# Substitutions in a minibinder against a Paragonimus SWIM-type domain protein

The starting design is a 91-residue minibinder that lays two helices against a SWIM-type domain-containing protein from Paragonimus. The target sequence may represent just one domain of that protein. All structures and outcomes here come from computation, and none has been measured.

Target: MTCIVVPRRLTEHLRNKFSSQSSRNTISDELLLLIHDIFGDLSLHALNFFEFGSLVLERSTSGRCLYRLESQSGCLHYCSYHTHYCPCLPRNVNHVANLSESYQIWCEHLLAIMLIKSCGHSNEVAVSDEKLSHSLELMYSCPTEKIHSV

Starting design: GREEIEEHIRRLEEAIEMSKGSLVGVKRFREQWMREYNYYKAREGEPEAREKAQEALEVANFLKARQQNLREKIERLKRKLREAREELRRA

Computed backbone of the complex, before any changes:
Amino acid sequence: MTCIVVPRRLTEHLRNKFSSQSSRNTISDELLLLIHDIFGDLSLHALNFFEFGSLVLERSTSGRCLYRLESQSGCLHYCSYHTHYCPCLPRNVNHVANLSESYQIWCEHLLAIMLIKSCGHSNEVAVSDEKLSHSLELMYSCPTEKIHSV
Amino acid sequence: GREEIEEHIRRLEEAIEMSKGSLVGVKRFREQWMREYNYYKAREGEPEAREKAQEALEVANFLKARQQNLREKIERLKRKLREAREELRRA
């Protein structure tokens, strides 16, 4: 599992470039190069989710939501984007806690979510509160096993 | 077989060219952030200038580390390419 520490100022710069783009439905070649310059090979994995994987926002009737990502191999990940959390991130928060607030740790899943949000692409599904609670349990308790889409 | 070695060589050549292009791009990008750093560094009397200079320097240092990682990747790929070309000659 690969993660990268990136200055927040740099991801803000990237988001500003998306906002100035006249079309929000695609990612320009210029932006693809910028993303790769910032994130390196991580960007290739994230773009694979963007183009070939399943990325869905689950929203419950209570208004809570999680992103569900499915790889081409059927591996599922649940992410809480607004809290910047994915099971891929290091479990030992001491390393993270020593970083200044001007940095963030990114994985391919959180990056894929940032890209889909920036391009205005969002597949949303309504789920029961019970289903969302189960998704939350999976997010916090079992990051290492394959979870097939049901 | 010979065809698998030839395909591996093509992929290595492509990866090297992509990495070289990224290195040029990252170097230019870092230079932009160093210019921003120098701009605010010269204006440290202003309330926000120290913070903006520090943020620009952090980005520039991150990009400097990216350059070094790319150089190391290119060298690893060149070694693999030499090995693959030698294997092809023996086939």

On binder helix 1, V26 rests against target D37, F29 against target L10, H13 and L34, and W33 against target R9, L10 and H13. Binder E36 forms a salt bridge with target R9.

On binder helix 2, E55 lies along target R9, while V59 and F62 cover a largely nonpolar patch around target P7 and L10. Binder E58 reaches target S102 and Y103. Further along, binder R66 hydrogen-bonds to the backbone of target D37, and binder K73 pairs with target D41.

## 1. L63→F

Binder L63, on helix 2, makes no consistent contact with the target. The calculation favors phenylalanine here, and this mutant becomes the best design so far.

The ring settles against target L10 and I38, probably filling nonpolar space that leucine cannot reach. Nearby, binder F29 and W33 give up their contact with target L10, and F29 picks up target D37.

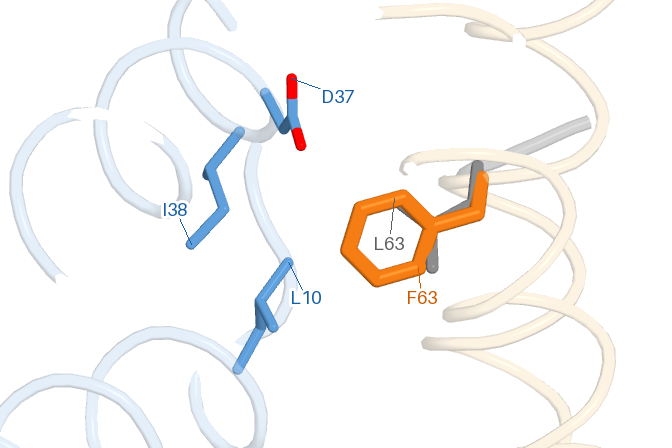
L63→F beside target L10, D37 and I38, with the old side chain gray, the new one orange and target residues blue. Only one of the repeated predictions is pictured each time, with dashes for its possible hydrogen bonds; a bond that most other predictions lack is treated as absent in the text.

## 2. F29→L

Binder F29, on helix 1, now touches target L34 and D37. Leucine brings a predicted gain and is carried forward with F63.

L29 touches the same target residues, so the contacts do not explain the gain. The smaller side chain may simply fit more easily now that F63 is present.

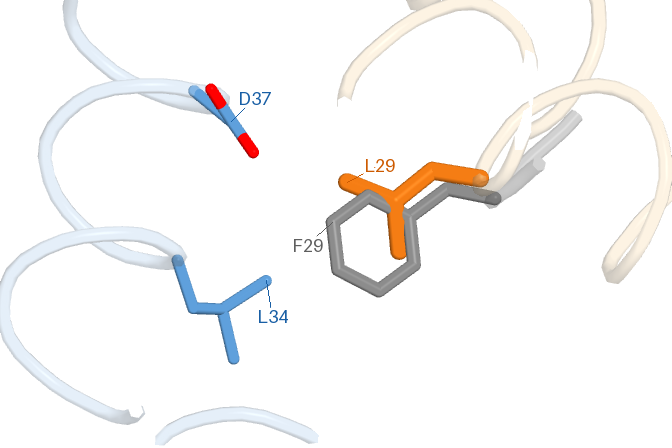
F29→L with target L34 and D37.

## 3. F62→L/R66→Q

Binder F62 nestles among target I4, V6, P7, L10 and I38, and binder R66 bonds to the backbone of target D37. The pair of substitutions is strongly disfavored by the calculation and is dropped.

The binder moves to a different pose, where L62 only grazes target V93 and I105, and Q66 lies against target V5 and hydrogen-bonds to its backbone. Losing the ring plausibly removes an anchor, but the two effects cannot be separated.

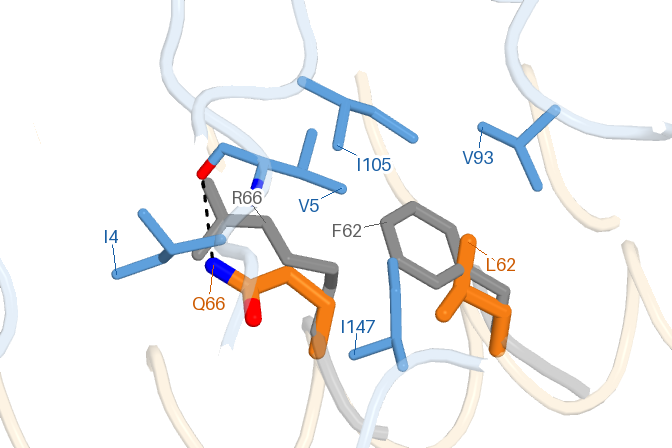
F62→L/R66→Q, with old and new binder superimposed, near target I4, V5, V93 and I105.

## 4. R66→K

This mutant changes only binder R66, the hydrogen-bond donor to the backbone of target D37. The predicted result is essentially unchanged, and arginine stays.

K66 bonds to the backbone of target I38 instead. Either long, positive side chain seems able to find a carbonyl at the end of this target helix.

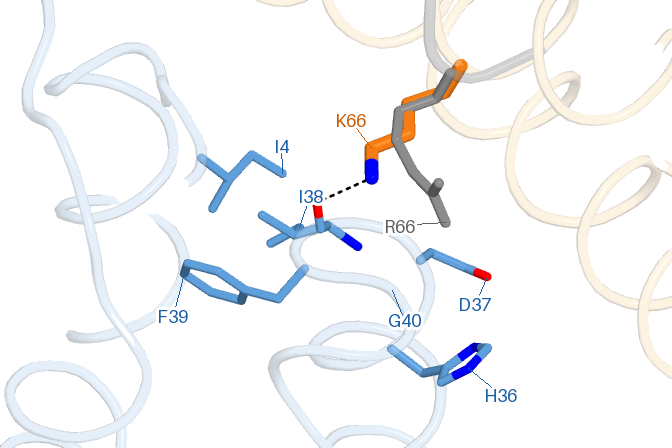
R66→K with target H36, D37, I38 and G40.

## 5. E58→Q/V59→Y

Binder E58 hydrogen-bonds to target S102 and leans on Y103, while binder V59 sits against target P7, R9 and L10. A large predicted loss follows, and neither substitution is kept.

Q58 shifts to target P7. Y59 retains valine's partners and adds hydrogen bonds to target H13 and the R9 backbone. However, binder W33 loses target R9 and H13, and the salt bridge from binder E36 breaks. The bulky tyrosine may crowd out helix 1, although it is not tested alone.

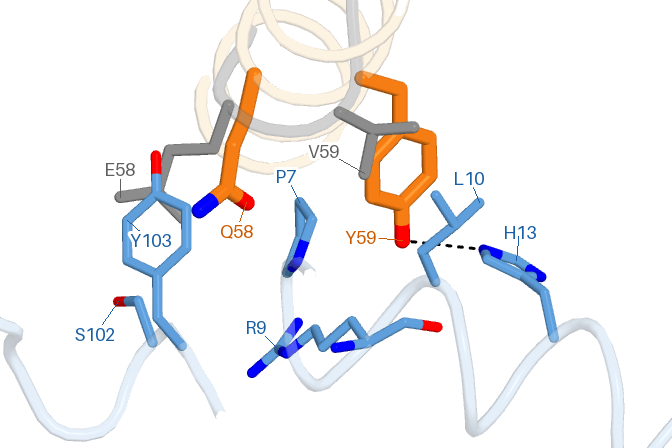
E58→Q/V59→Y with target P7, R9, L10, H13, S102 and Y103.

## 6. F63→R

Binder F63 lies against target L10 and I38. The calculation strongly disfavors arginine, so phenylalanine remains.

The mutant cannot be placed on the target with confidence, leaving no reliable contacts to read. A likely cause is the cost of burying a charge against nonpolar side chains.

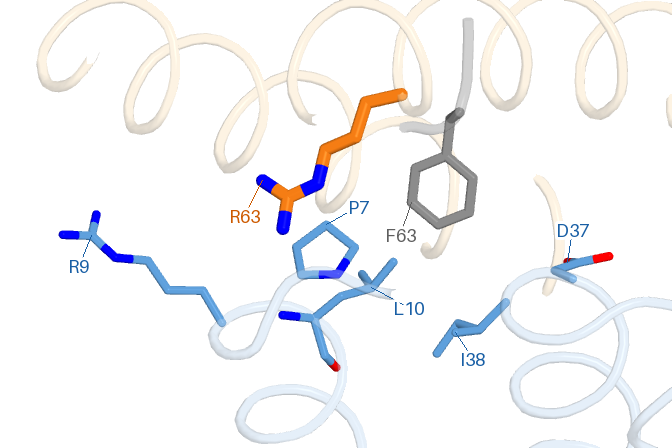
F63→R with target P7, R9, L10, D37 and I38.

## 7. H8→R

Binder H8, early in helix 1, has no lasting contact with the target. Arginine makes no appreciable difference to the prediction and is not adopted.

R8 also stays clear of the target, which probably explains the indifference.

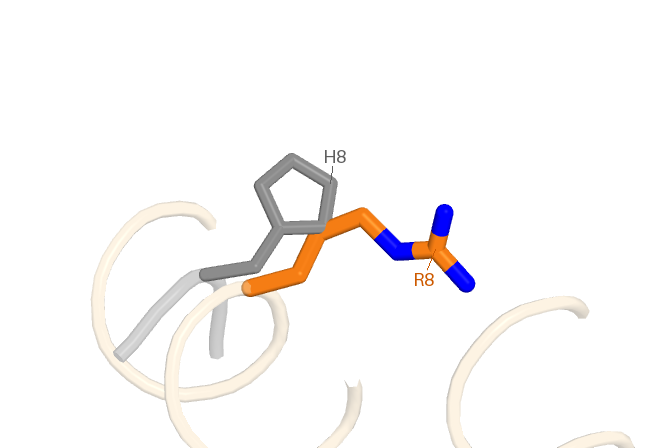
H8→R, with no target residue close enough to draw.

## 8. S22→R/E58→H

In the best design so far, binder S22 on helix 1 hydrogen-bonds to target H36, and binder E58 meets target S102 and Y103. The calculation rates this mutant about level, and it is set aside.

R22 forms a salt bridge with target D37, and binder R66 gains a bond to the backbone of target I38. H58 rests on target P7 and Y103 without the S102 hydrogen bond. These changes may offset one another, or each may matter little.

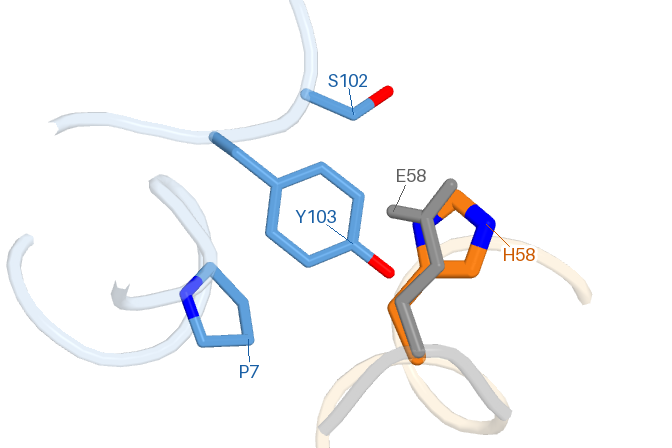
E58→H with target P7, S102 and Y103.

## 9. E58→M

Binder E58, with its hydrogen bond to target S102 and contact with Y103, is now replaced alone. There is neither a predicted gain nor a loss, and glutamate is retained.

M58 lies against both target residues without the hydrogen bond. This suggests that neither the bond nor the negative charge is essential.

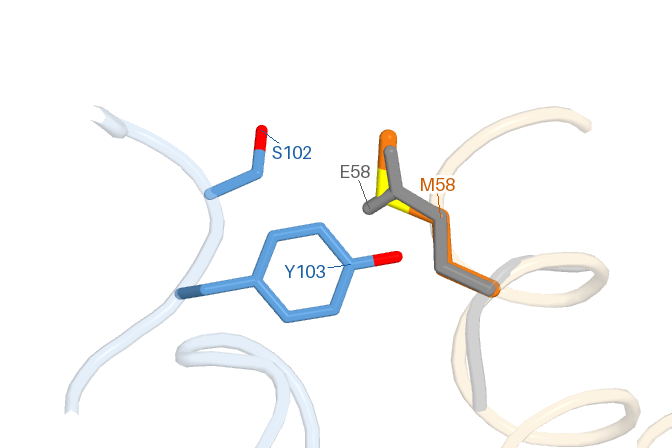
E58→M with target S102 and Y103.

## 10. E55→N/F63→L

Binder E55 runs along target R9, and binder F63 covers target L10 and I38. This combination is disfavored by the calculation and goes no further.

N55 still touches target R9, but L63 only brushes L10. Binder W33 regains target L10, while binder L29, V59 and F62 lose target D37, R9 and I38, respectively. Removing the ring is the likelier cause, since it reverses mutant 1, though N55 may contribute.

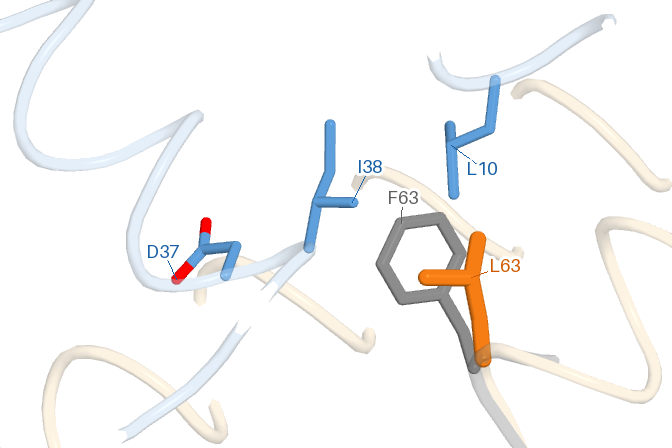
F63→L with target L10, D37 and I38.

## 11. R66→M/K73→A

Binder R66 bonds to the backbone of target D37, and binder K73 forms a salt bridge with target D41. Replacing both gives a large predicted loss, so both are left as they were.

M66 lies against target D37 and I38 but cannot donate a side-chain hydrogen bond, and A73 falls out of contact. Binder E58 also loses target S102 and Y103. Positive charge near this acidic stretch probably helps hold helix 2, though the share of each position is unknown.

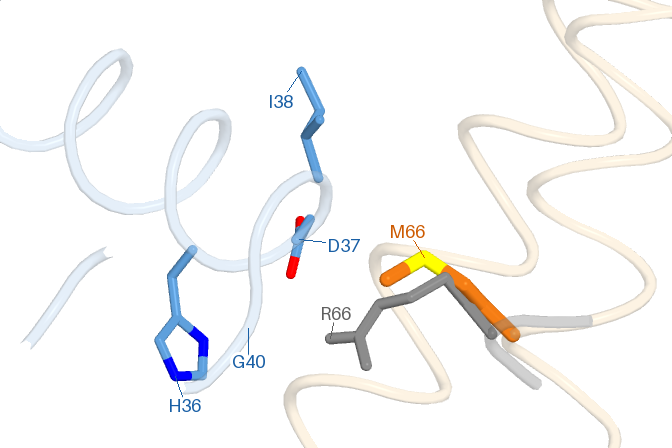
R66→M with target H36, D37, I38 and G40.

## 12. G25→R/E55→A

Binder G25, on helix 1, makes only glancing contact with target D37, and binder E55 lies along target R9. The mutant is favored by the calculation and becomes the best design so far, with both substitutions joining L29 and F63.

R25 stretches over target L33 and D37 and forms a salt bridge with D37. Binder S22 now hydrogen-bonds to that aspartate, while binder L29 loses touch with it. A55 still contacts target R9.

Arginine suits a spot with both a nonpolar surface and an acid, and it favors a helix more than glycine does. It is a plausible source of the gain, but neither substitution is isolated.

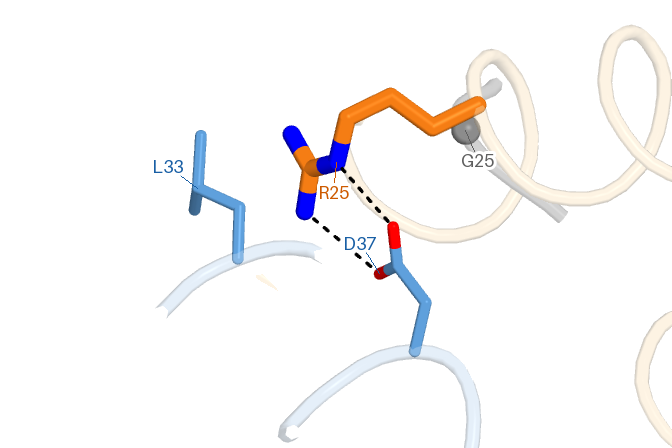
G25→R with target L33 and D37.

## 13. E58→R/V59→A

Binder E58 contacts target S102 and Y103, and binder V59 fits against target P7, R9 and L10. The predicted loss is large, and the pair is discarded.

No dependable binding arrangement emerges. Alanine may leave a gap in the nonpolar patch, and arginine may be repelled by target R9. Together with mutant 5, this hints that position 59 is sensitive to size, but both mutants also change position 58.

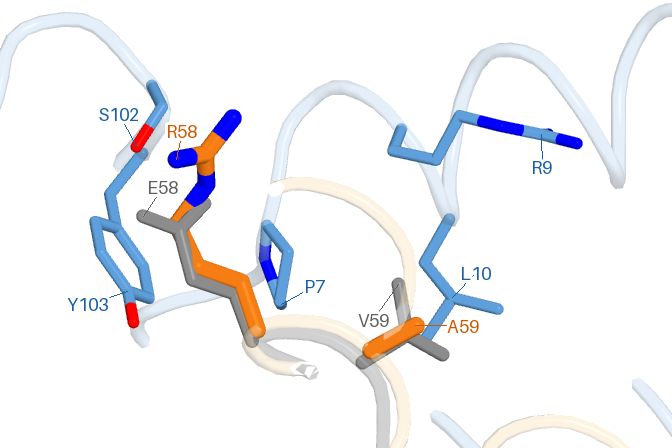
E58→R/V59→A, superimposed on the earlier design, with target P7, R9, L10, S102 and Y103.

## 14. R71→K

Binder R71, on helix 2, does not consistently reach the target. With lysine the prediction holds steady, and the substitution is not taken up.

K71 keeps the charge and likewise has no target partner, so little change is expected.

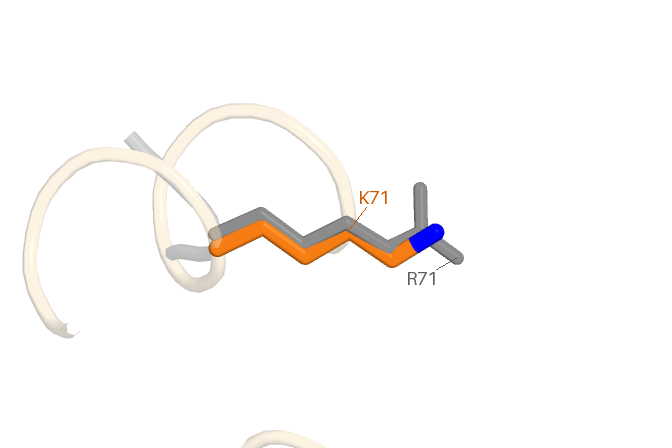
R71→K, with no target residue near enough to show.

## 15. E36→K

Binder E36, on helix 1, forms a salt bridge with target R9. Reversing its charge is neutral in the calculation, and E36 stays.

K36 makes no stable target contact. The bridge apparently contributes little, perhaps because water competes for both charges.

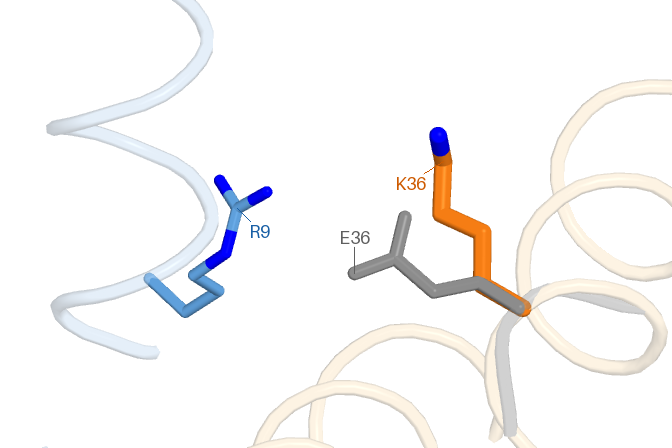
E36→K with target R9.

## 16. E36→L

The same binder glutamate, paired with target R9, is replaced by a nonpolar residue. The prediction hardly moves, leaving the best design so far in place.

L36 just skims target R9. As with lysine, the salt bridge appears dispensable.

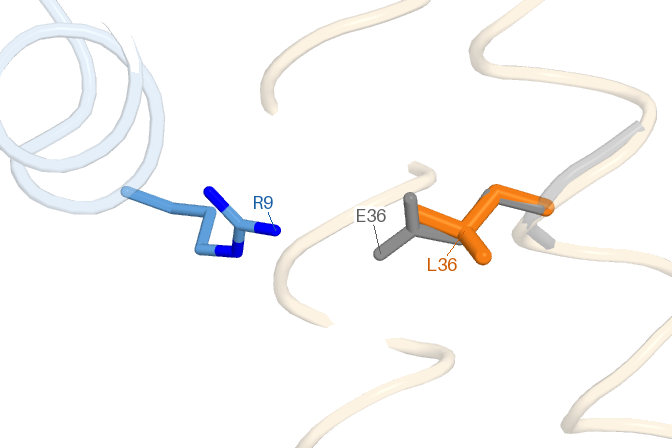
E36→L with target R9.

## 17. F62→Y

Binder F62 occupies the patch formed by target I4, V6, P7, L10 and I38. Tyrosine comes out about even in the calculation and is not carried forward.

Y62 keeps these contacts except target I4, and it hydrogen-bonds to the backbone of target I38. Binder R66 gains a bond to the backbone of target H36. The ring probably does the same job as before, with the new bonds roughly repaying the cost of burying a hydroxyl.

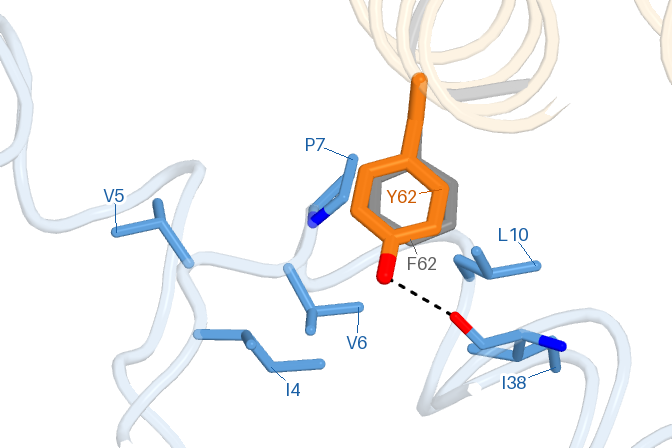
F62→Y with target I4, V5, V6, P7, L10 and I38.

## The final design and what the target wants

The best design overall is mutant 12, carrying G25→R/F29→L/E55→A/L63→F. It shows a large predicted gain over the start, and its interface is modelled with confidence.

Final design: GREEIEEHIRRLEEAIEMSKGSLVRVKRLREQWMREYNYYKAREGEPEAREKAQAALEVANFFKARQQNLREKIERLKRKLREAREELRRA

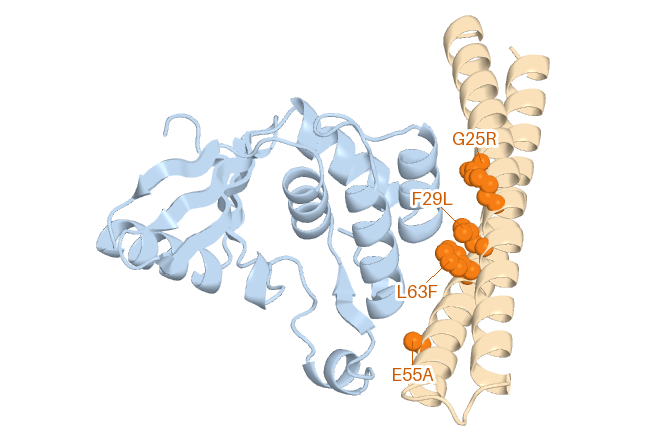
The whole final complex, with the target pale blue, the binder pale orange and side chains that differ from the start as orange spheres.

The predictions favor a close nonpolar fit around target P7, L10 and I38. At binder position 63, phenylalanine is preferred to leucine, and arginine is strongly disfavored. Position 62 accepts phenylalanine or tyrosine. Valine is the safest choice at 59, and leucine is favored at 29 when F63 is present. Binder W33, never varied, covers target R9 and H13.

Near target D37 and D41, the predictions favor positive side chains: arginine or lysine at binder position 66, K73 retained, and R25, whose gain is seen only together with A55. Positions 8, 36 and 71 tolerate the substitutions tried, and 58 accepts methionine.

The calculations argue against putting charge into the nonpolar patch or removing both positive charges at 66 and 73. Less certainly, they also argue against giving up the ring at 62 or greatly changing the size of 59. An added hydrogen bond or salt bridge does not by itself ensure a predicted gain.